# Mutations at the interface of a nanobody with a fungal lectin domain

The target was a ricin B lectin domain-containing protein from Galerina marginata, and the sequence used may represent one domain of it.

Target sequence: MSLAPGIYLIRNRKTGFYIVPNNKTSSGDLVTTIKIGDQVPKEAKLTVSVDRTGVYTIESDSNLSVADSGKTDKNGKRYLEWQEGDYQWSIKAASTGLWNIKLVNDPKFAADNFTIGRNVILVENGDASETRWEFVSSG

Starting nanobody: QVQLVESGGGLVQVGGSLRLSCVVSGSTLYNGKIGWYRQAPGKRREMVADIKSYSIITYAGSVKGRFTISRDNAKKTSYLQMNNVKPEDTGVYYCRLKRFFAYWGQGTQVTVSS

Predicted structure:
């Protein structure tokens, strides 16, 4: 019941939106979600890697990683950024075909912030549907 | 099994140069990202540079302009050229190969002395 490493589209259960950088994404930019139509942009294909301790990274084709920014916005929401380097995640099955993306040593879960800015935030409740992600094989 | 072996570490004077090598066995480098990381005593292991392709290279801000990462896929080798070294460059330098799985070498010690 572990996620195999590979190339994935990462889609939120609640919104159906995907984590996608664009071709102008730079280090420090927000991790956002967007709706994808019938044509899947190449940037939506994210590389999910795992080390021997079972810890994951999620990277764009331009070598940026999904990262905890360590910052909160003015609404108190801790948010994710695209950053250079590797950033570690715990990815665990939440239910059949659905996964939580969680900080390794902290009970904070990536969630689609569907009502504000279309960005990904960290929340403490891993049971909500916005914390459930589908990893759609794209390899 | 995949193995990474670093070499070329040692003692170097402030302002001097040193070239580290990482030889990979048991895997091709093709489609792999090679990274160099370092760890000073009492500090976390930090990225120094990585190279995803011959043209996609990232450096830590503290080494930009002084260090150069390269790779030779035919020889299954990555190099880290360290120029104008500073005392804060002291540490154990680790090579890392990341394809779908990540592999680490055992490390090579670099000591910068005045």

The site comprised strand residues Gly6, Ile7, Thr47 to Asp51, Thr57, Glu59, Asn63 and Leu64, and loop residues Pro5, Arg52, Ser62 and Glu84 to Tyr87. Numbering runs sequentially along each chain rather than following an antibody scheme.

All structures and outcomes here came from a structure prediction model, not from measurement, and real binding may differ. A script chose the mutations, and each candidate was compared with its parent, the best design up to that point.

## The CDR2 face and the CDR3 backbone pairing

Candidate 1 combined Lys33 to His, Ile56 to Leu, Arg99 to Ser and Phe101 to Val. Predicted binding went down. The model could not place this variant reliably. In the parent, Lys33 formed salt bridges with target Glu59 and Asp86, which a shorter, mostly neutral histidine would struggle to keep, although no mutation could be singled out.

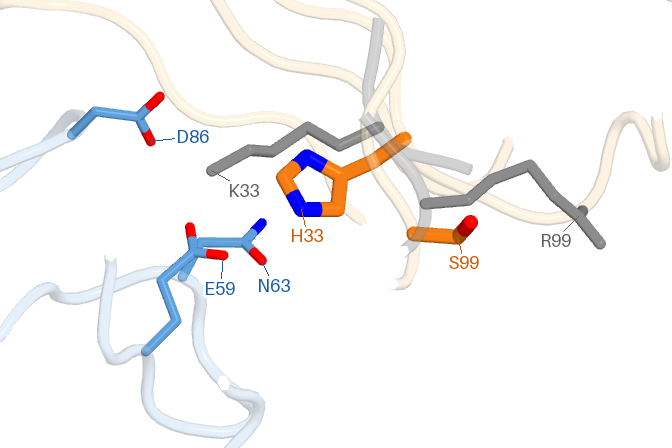
Lys33 to His and Arg99 to Ser with target Glu59, Asn63 and Asp86; old side chains are gray, new ones orange and target residues blue. Throughout, dashed lines are the polar contacts of just the one model drawn; the text goes by what most predictions agree on, which may be fewer bonds.

Candidate 2 carried Asp50 to Phe, Thr58 to Ile, Phe100 to Asp and Phe101 to Leu. Judged against the parent, its predicted hold was looser, and its placement was uncertain. The set removed side chains that hydrogen-bonded to target Asn63. It also put a charge where Phe100 had covered target Pro5, Gly6, Ile7 and Thr47, a largely nonpolar patch.

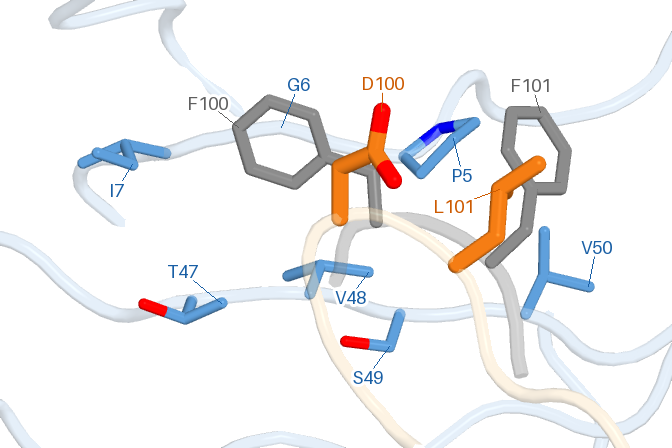
Phe100 to Asp and Phe101 to Leu with target Pro5 to Ile7 and Thr47 to Val50.

Candidate 3 introduced Asp50 to Val, Ile56 to Ser, Thr58 to Leu and Ala102 to Asn. Taken together, these appeared to disfavor predicted binding. No dependable complex emerged. Valine and leucine could not replace the hydrogen bonds from binder Asp50 and Thr58 to target Asn63, which may have contributed.

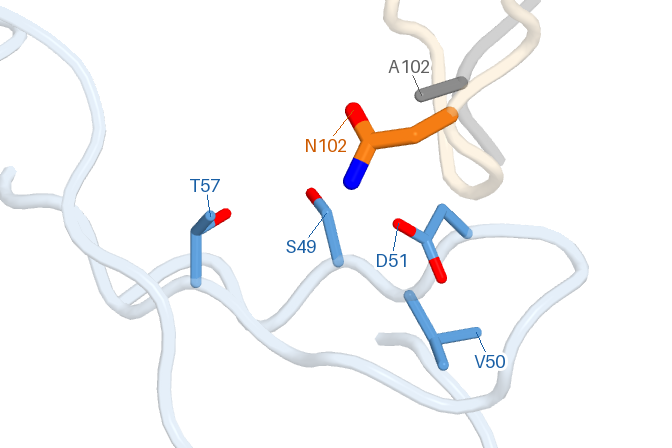
Ala102 to Asn with target Ser49, Val50, Asp51 and Thr57.

Candidate 4 changed only Ala102 to Ile, and predicted binding went up. Alanine had paired its backbone with target Val50 and touched Asp51. Isoleucine kept these contacts and also lay against target Ser49 and Val50, suggesting that it filled space alanine had left empty. Its branched shape also suits a strand-like backbone. Binder Lys98 gained packing against target Thr57, while Lys33 lost its salt bridge to target Asp86. This candidate became the parent.

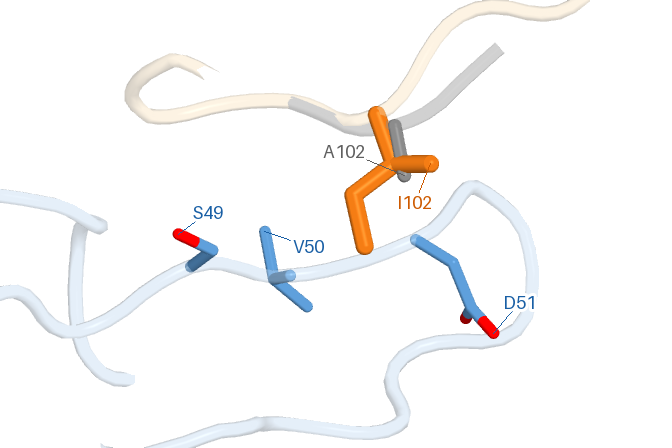
Ala102 to Ile with target Ser49, Val50 and Asp51.

Candidate 5 combined Lys52 to Arg, Ile56 to Arg, Arg99 to Gln and Phe101 to Ser. Its modelled hold was far looser than the parent's, with no reliable binding geometry. Lys52 and Ile56 had both rested against target Asn63, so a pair of arginines may have crowded that loop region. Serine also removed the ring that had contacted target Pro5 and Val50.

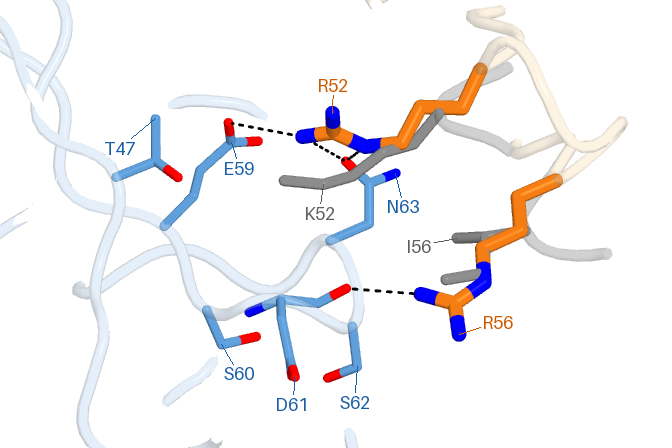
Lys52 to Arg and Ile56 to Arg with target Glu59 to Asn63.

## The acidic patch and the CDR3 side chains

Candidate 6 carried Tyr30 to Glu, Asn31 to Leu, Lys33 to Arg and Thr58 to Val. As a set, they appeared to favor predicted binding. CDR1 positions 30 and 31 made no persistent contact before or after. Arg33 preserved the salt bridge to target Glu59 and packed against Asn63 instead of hydrogen-bonding to it. Val58 settled against target Glu84, which threonine had only grazed.

Framework residues Tyr37 and Met47 gained contacts with target Asp86 and Glu84, respectively, while binder Lys52, Ile56 and Lys98 lost some of theirs. A closer fit to this acidic loop may explain the gain. All four mutations were carried forward.

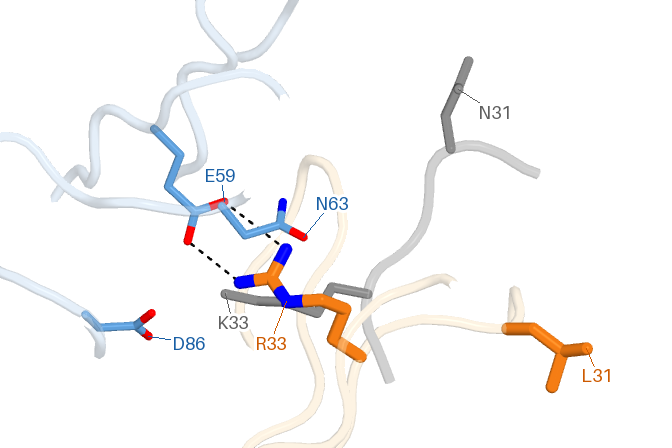
Lys33 to Arg and Asn31 to Leu with target Glu59, Asn63 and Asp86.

Candidate 7 changed Ile102 to Leu, and predicted binding fell sharply. Leucine kept the backbone pairing and the packing against target Ser49 to Asp51. However, both it and binder Lys98 lost packing against target Thr57, and new contacts arose elsewhere. Branching close to the backbone may matter here, though the contacts did not fully explain so large a drop.

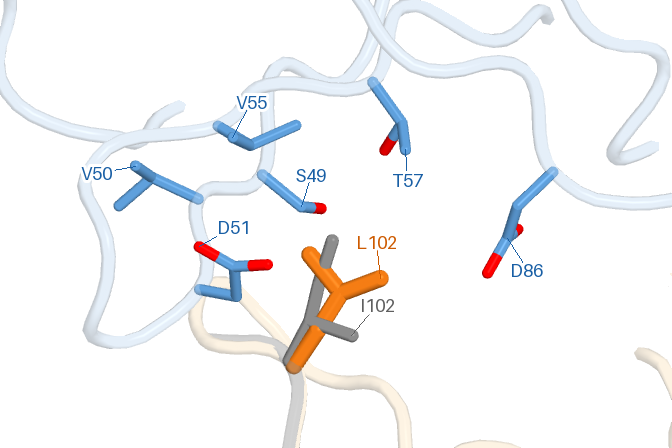
Ile102 to Leu with target Ser49, Val50, Asp51 and Thr57.

Candidate 8 paired Arg33 to Gln with Phe100 to Gly. Against the parent, its predicted hold was much looser. Neutral glutamine gave up the salt bridge to target Glu59, and glycine left the patch around target Pro5 nearly bare and lost the backbone pairing with Val50. Binder Lys52 switched its salt bridge from target Glu84 to Glu59. Either mutation could have driven the decline.

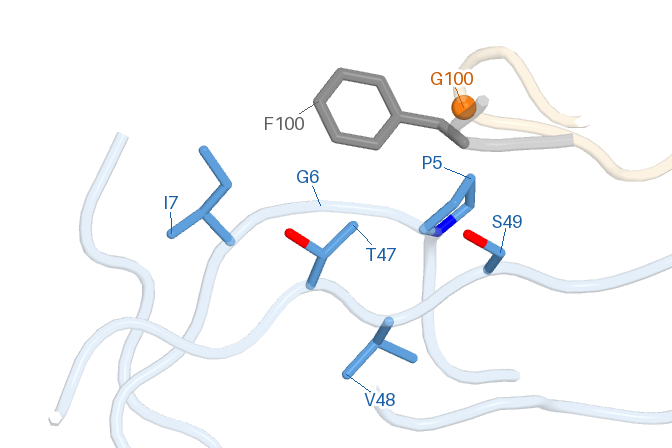
Phe100 to Gly with target Pro5, Gly6, Ile7 and Thr47.

Candidate 9 paired Ile57 to Thr with Arg99 to Gly. Together they appeared to favor predicted binding. Binder position 57 had no lasting contact in either form, and position 99 bonded to target Ser49 through its backbone, which glycine could still do. New hydrogen bonds formed between binder Ser53 and target Asn63, so the benefit was probably indirect. Both mutations entered the parent.

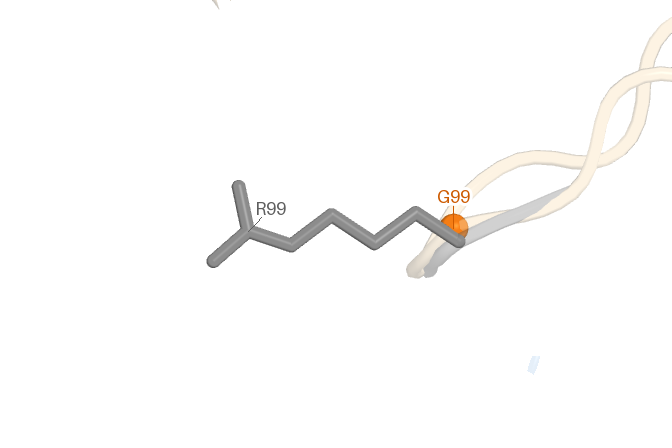
Arg99 to Gly, with no target residue near enough to be drawn.

## Contacts around target Glu84, Ser49 and Pro5

Candidate 10 changed Lys52 to Tyr in CDR2, and predicted binding decreased. Lysine had formed a salt bridge with target Glu84 and a hydrogen bond to the Ser62 backbone. Tyrosine kept only the packing against target Asn63, and binder Ser53 lost its bonds to that residue. The position seemed to need a flexible, positively charged donor.

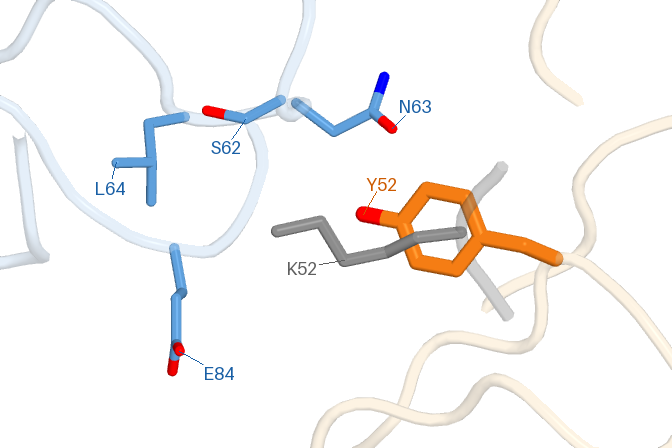
Lys52 to Tyr with target Ser62, Asn63, Leu64 and Glu84.

Candidate 11 changed Gly99 to Ser. Its modelled hold was neither firmer nor looser than the parent's. The hydrogen bond to target Ser49 persisted, as expected of a backbone contact. Glycine was retained.

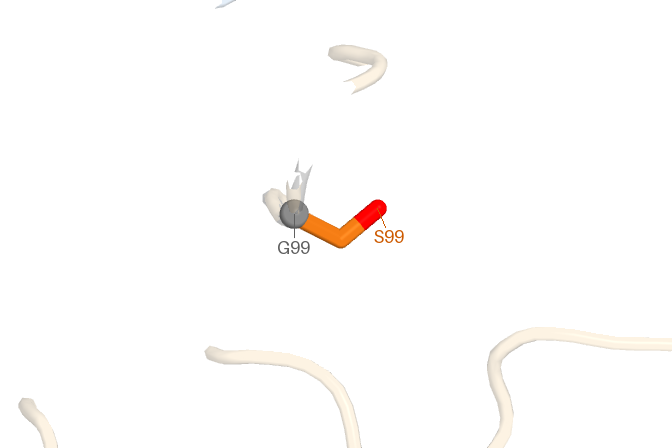
Gly99 to Ser, with no target residue within drawing range.

Candidate 12 combined Val58 to Ser and Phe101 to Ile. The pair appeared to disfavor predicted binding. Serine replaced packing against target Glu84 with a hydrogen bond, while binder Lys52 lost its links to Glu84 and Ser62. Isoleucine scarcely reached target Pro5 and Val50. Either change could have been responsible.

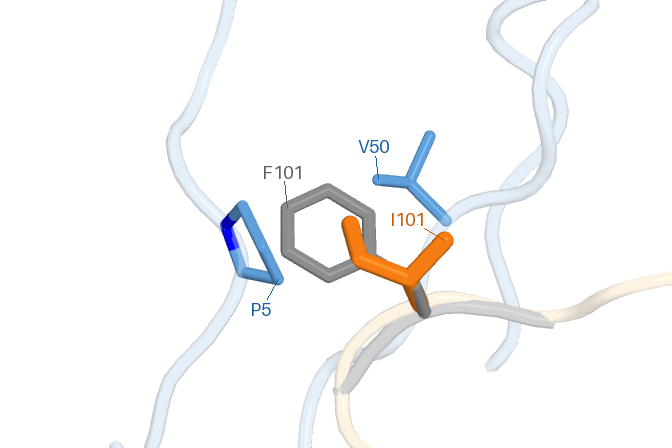
Phe101 to Ile with target Pro5 and Val50.

Candidate 13 changed Val58 to His, and predicted binding declined. Histidine only brushed target Glu84. Binder Met47 also lost contact with that residue, and Lys52 lost its contacts with target Ser62 and Asn63. The larger, polar ring probably fitted less well than compact valine.

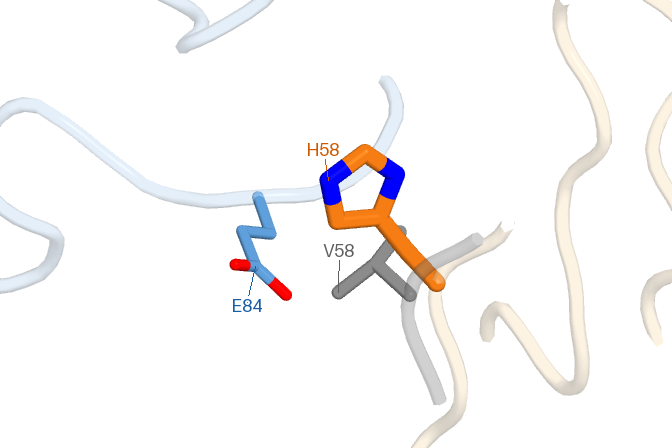
Val58 to His with target Glu84.

Candidate 14 changed Phe101 to Arg. Compared with the parent, its predicted hold was about the same. Arginine still lay against target Pro5 and Val50, presumably through its aliphatic stem, so reach may matter more here than aromaticity. Phenylalanine stayed in the parent.

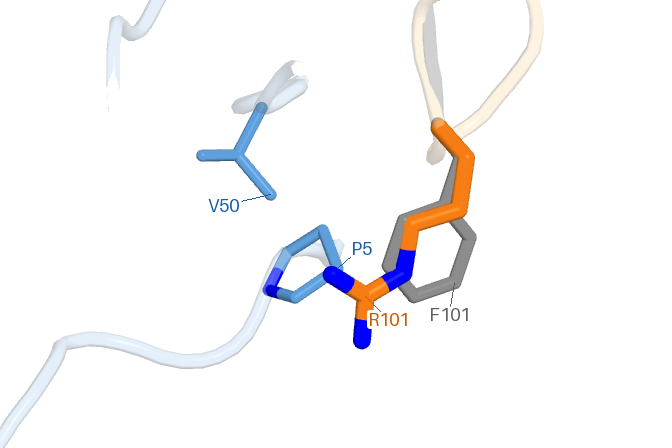
Phe101 to Arg with target Pro5 and Val50.

## CDR3 along the target strand

Candidate 15 carried Val58 to Asn and Ile102 to Asn. Together they appeared to disfavor predicted binding strongly, and the model found no trustworthy placement. Polar amides replaced nonpolar side chains that had packed against target Glu84 and the Ser49 to Asp51 strand, plausibly weakening both regions.

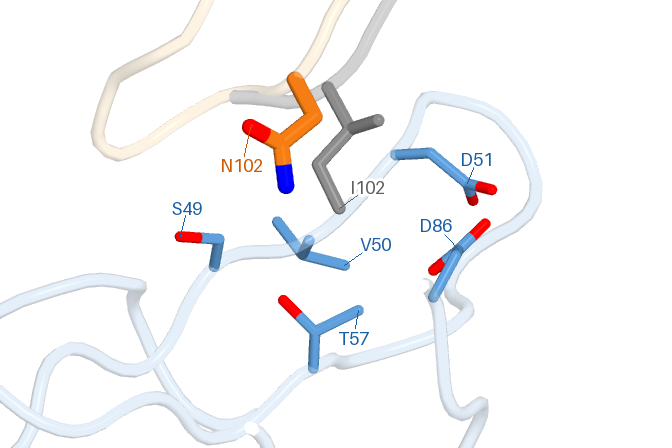
Ile102 to Asn with target Ser49, Val50, Asp51 and Thr57.

Candidate 16 combined Lys52 to Gln, Val58 to Asn, Phe100 to Tyr and Ile102 to Asn. Predicted binding dropped steeply, again without a reliable complex. Glutamine removed the charge facing target Glu84, and tyrosine added a hydroxyl at the nonpolar patch. Because the asparagine pair had already fared poorly, neither addition could be judged.

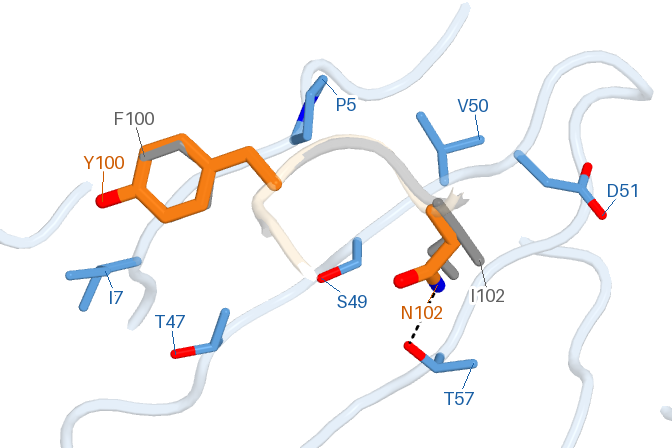
Phe100 to Tyr and Ile102 to Asn with target Pro5, Ile7, Thr47 and Ser49 to Asp51.

Candidate 17 paired Arg96 to Lys with Ile102 to His. Its modelled hold was far looser than the parent's. Lysine kept the salt bridge to target Asp86 but not the packing. Histidine kept the backbone pairing with target Val50 but no longer packed against it. Binder Tyr37, Met47 and Lys52 also lost contacts, suggesting a wider shift that either mutation might have caused.

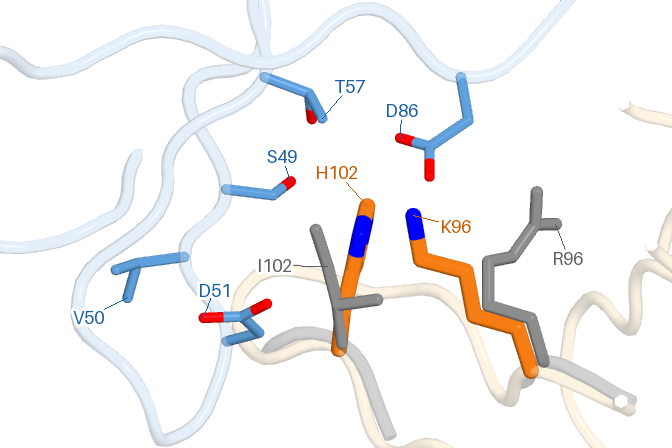
Ile102 to His and Arg96 to Lys with target Ser49 to Asp51, Thr57 and Asp86.

Candidate 18 introduced Lys52 to Arg, Ser53 to His, Gly99 to Ser and Phe100 to Leu. Taken together, they appeared to disfavor predicted binding. Arg52 and Ser99 preserved the parent's contacts. His53 lost the hydrogen bonds to target Asn63, Leu100 no longer reached target Ile7 or Thr47, and binder Val58 lost its packing against target Glu84. These losses were the likelier causes.

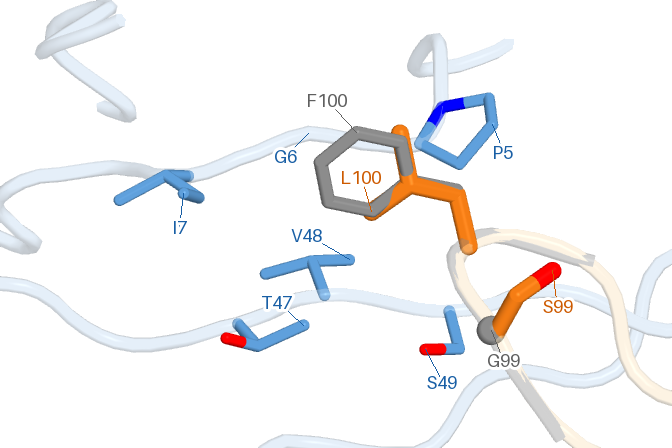
Phe100 to Leu and Gly99 to Ser with target Pro5 to Ile7 and Thr47 to Ser49.

## The resulting interface

Candidate 9 was the best design overall, with a confidently modelled interface and far better predicted binding than the start. It carried Tyr30 to Glu, Asn31 to Leu, Lys33 to Arg, Ile57 to Thr, Thr58 to Val, Arg99 to Gly and Ala102 to Ile.

Final nanobody: QVQLVESGGGLVQVGGSLRLSCVVSGSTLELGRIGWYRQAPGKRREMVADIKSYSITVYAGSVKGRFTISRDNAKKTSYLQMNNVKPEDTGVYYCRLKGFFIYWGQGTQVTVSS

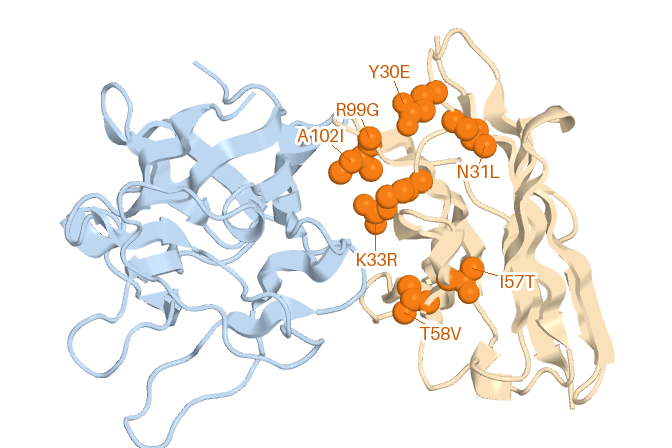
The final complex, with the target in pale blue, the binder in pale orange and side chains that differ from the start as orange spheres.

The predictions favored a CDR3 that paired its backbone with target Val50, with a large hydrophobic ring at position 100 covering target Pro5, Gly6, Ile7 and Thr47. Position 102 was best served by isoleucine, and even its isomer leucine fared much worse. There was more freedom at position 99, which accepted glycine or serine, and at 101, which accepted phenylalanine or arginine.

The favored designs met target Glu59, Glu84 and Asp86 with positive charges at binder positions 33, 52, 96 and 98, supported by framework Tyr37 and Met47. They also placed compact Val58 against target Glu84 and let Ser53 hydrogen-bond to target Asn63.

The predictions argued against tyrosine at 52 and histidine at 58. On the weaker evidence of combined mutations, they also discouraged losing the charge at 33, shrinking the side chain at 100 and placing polar residues at 102.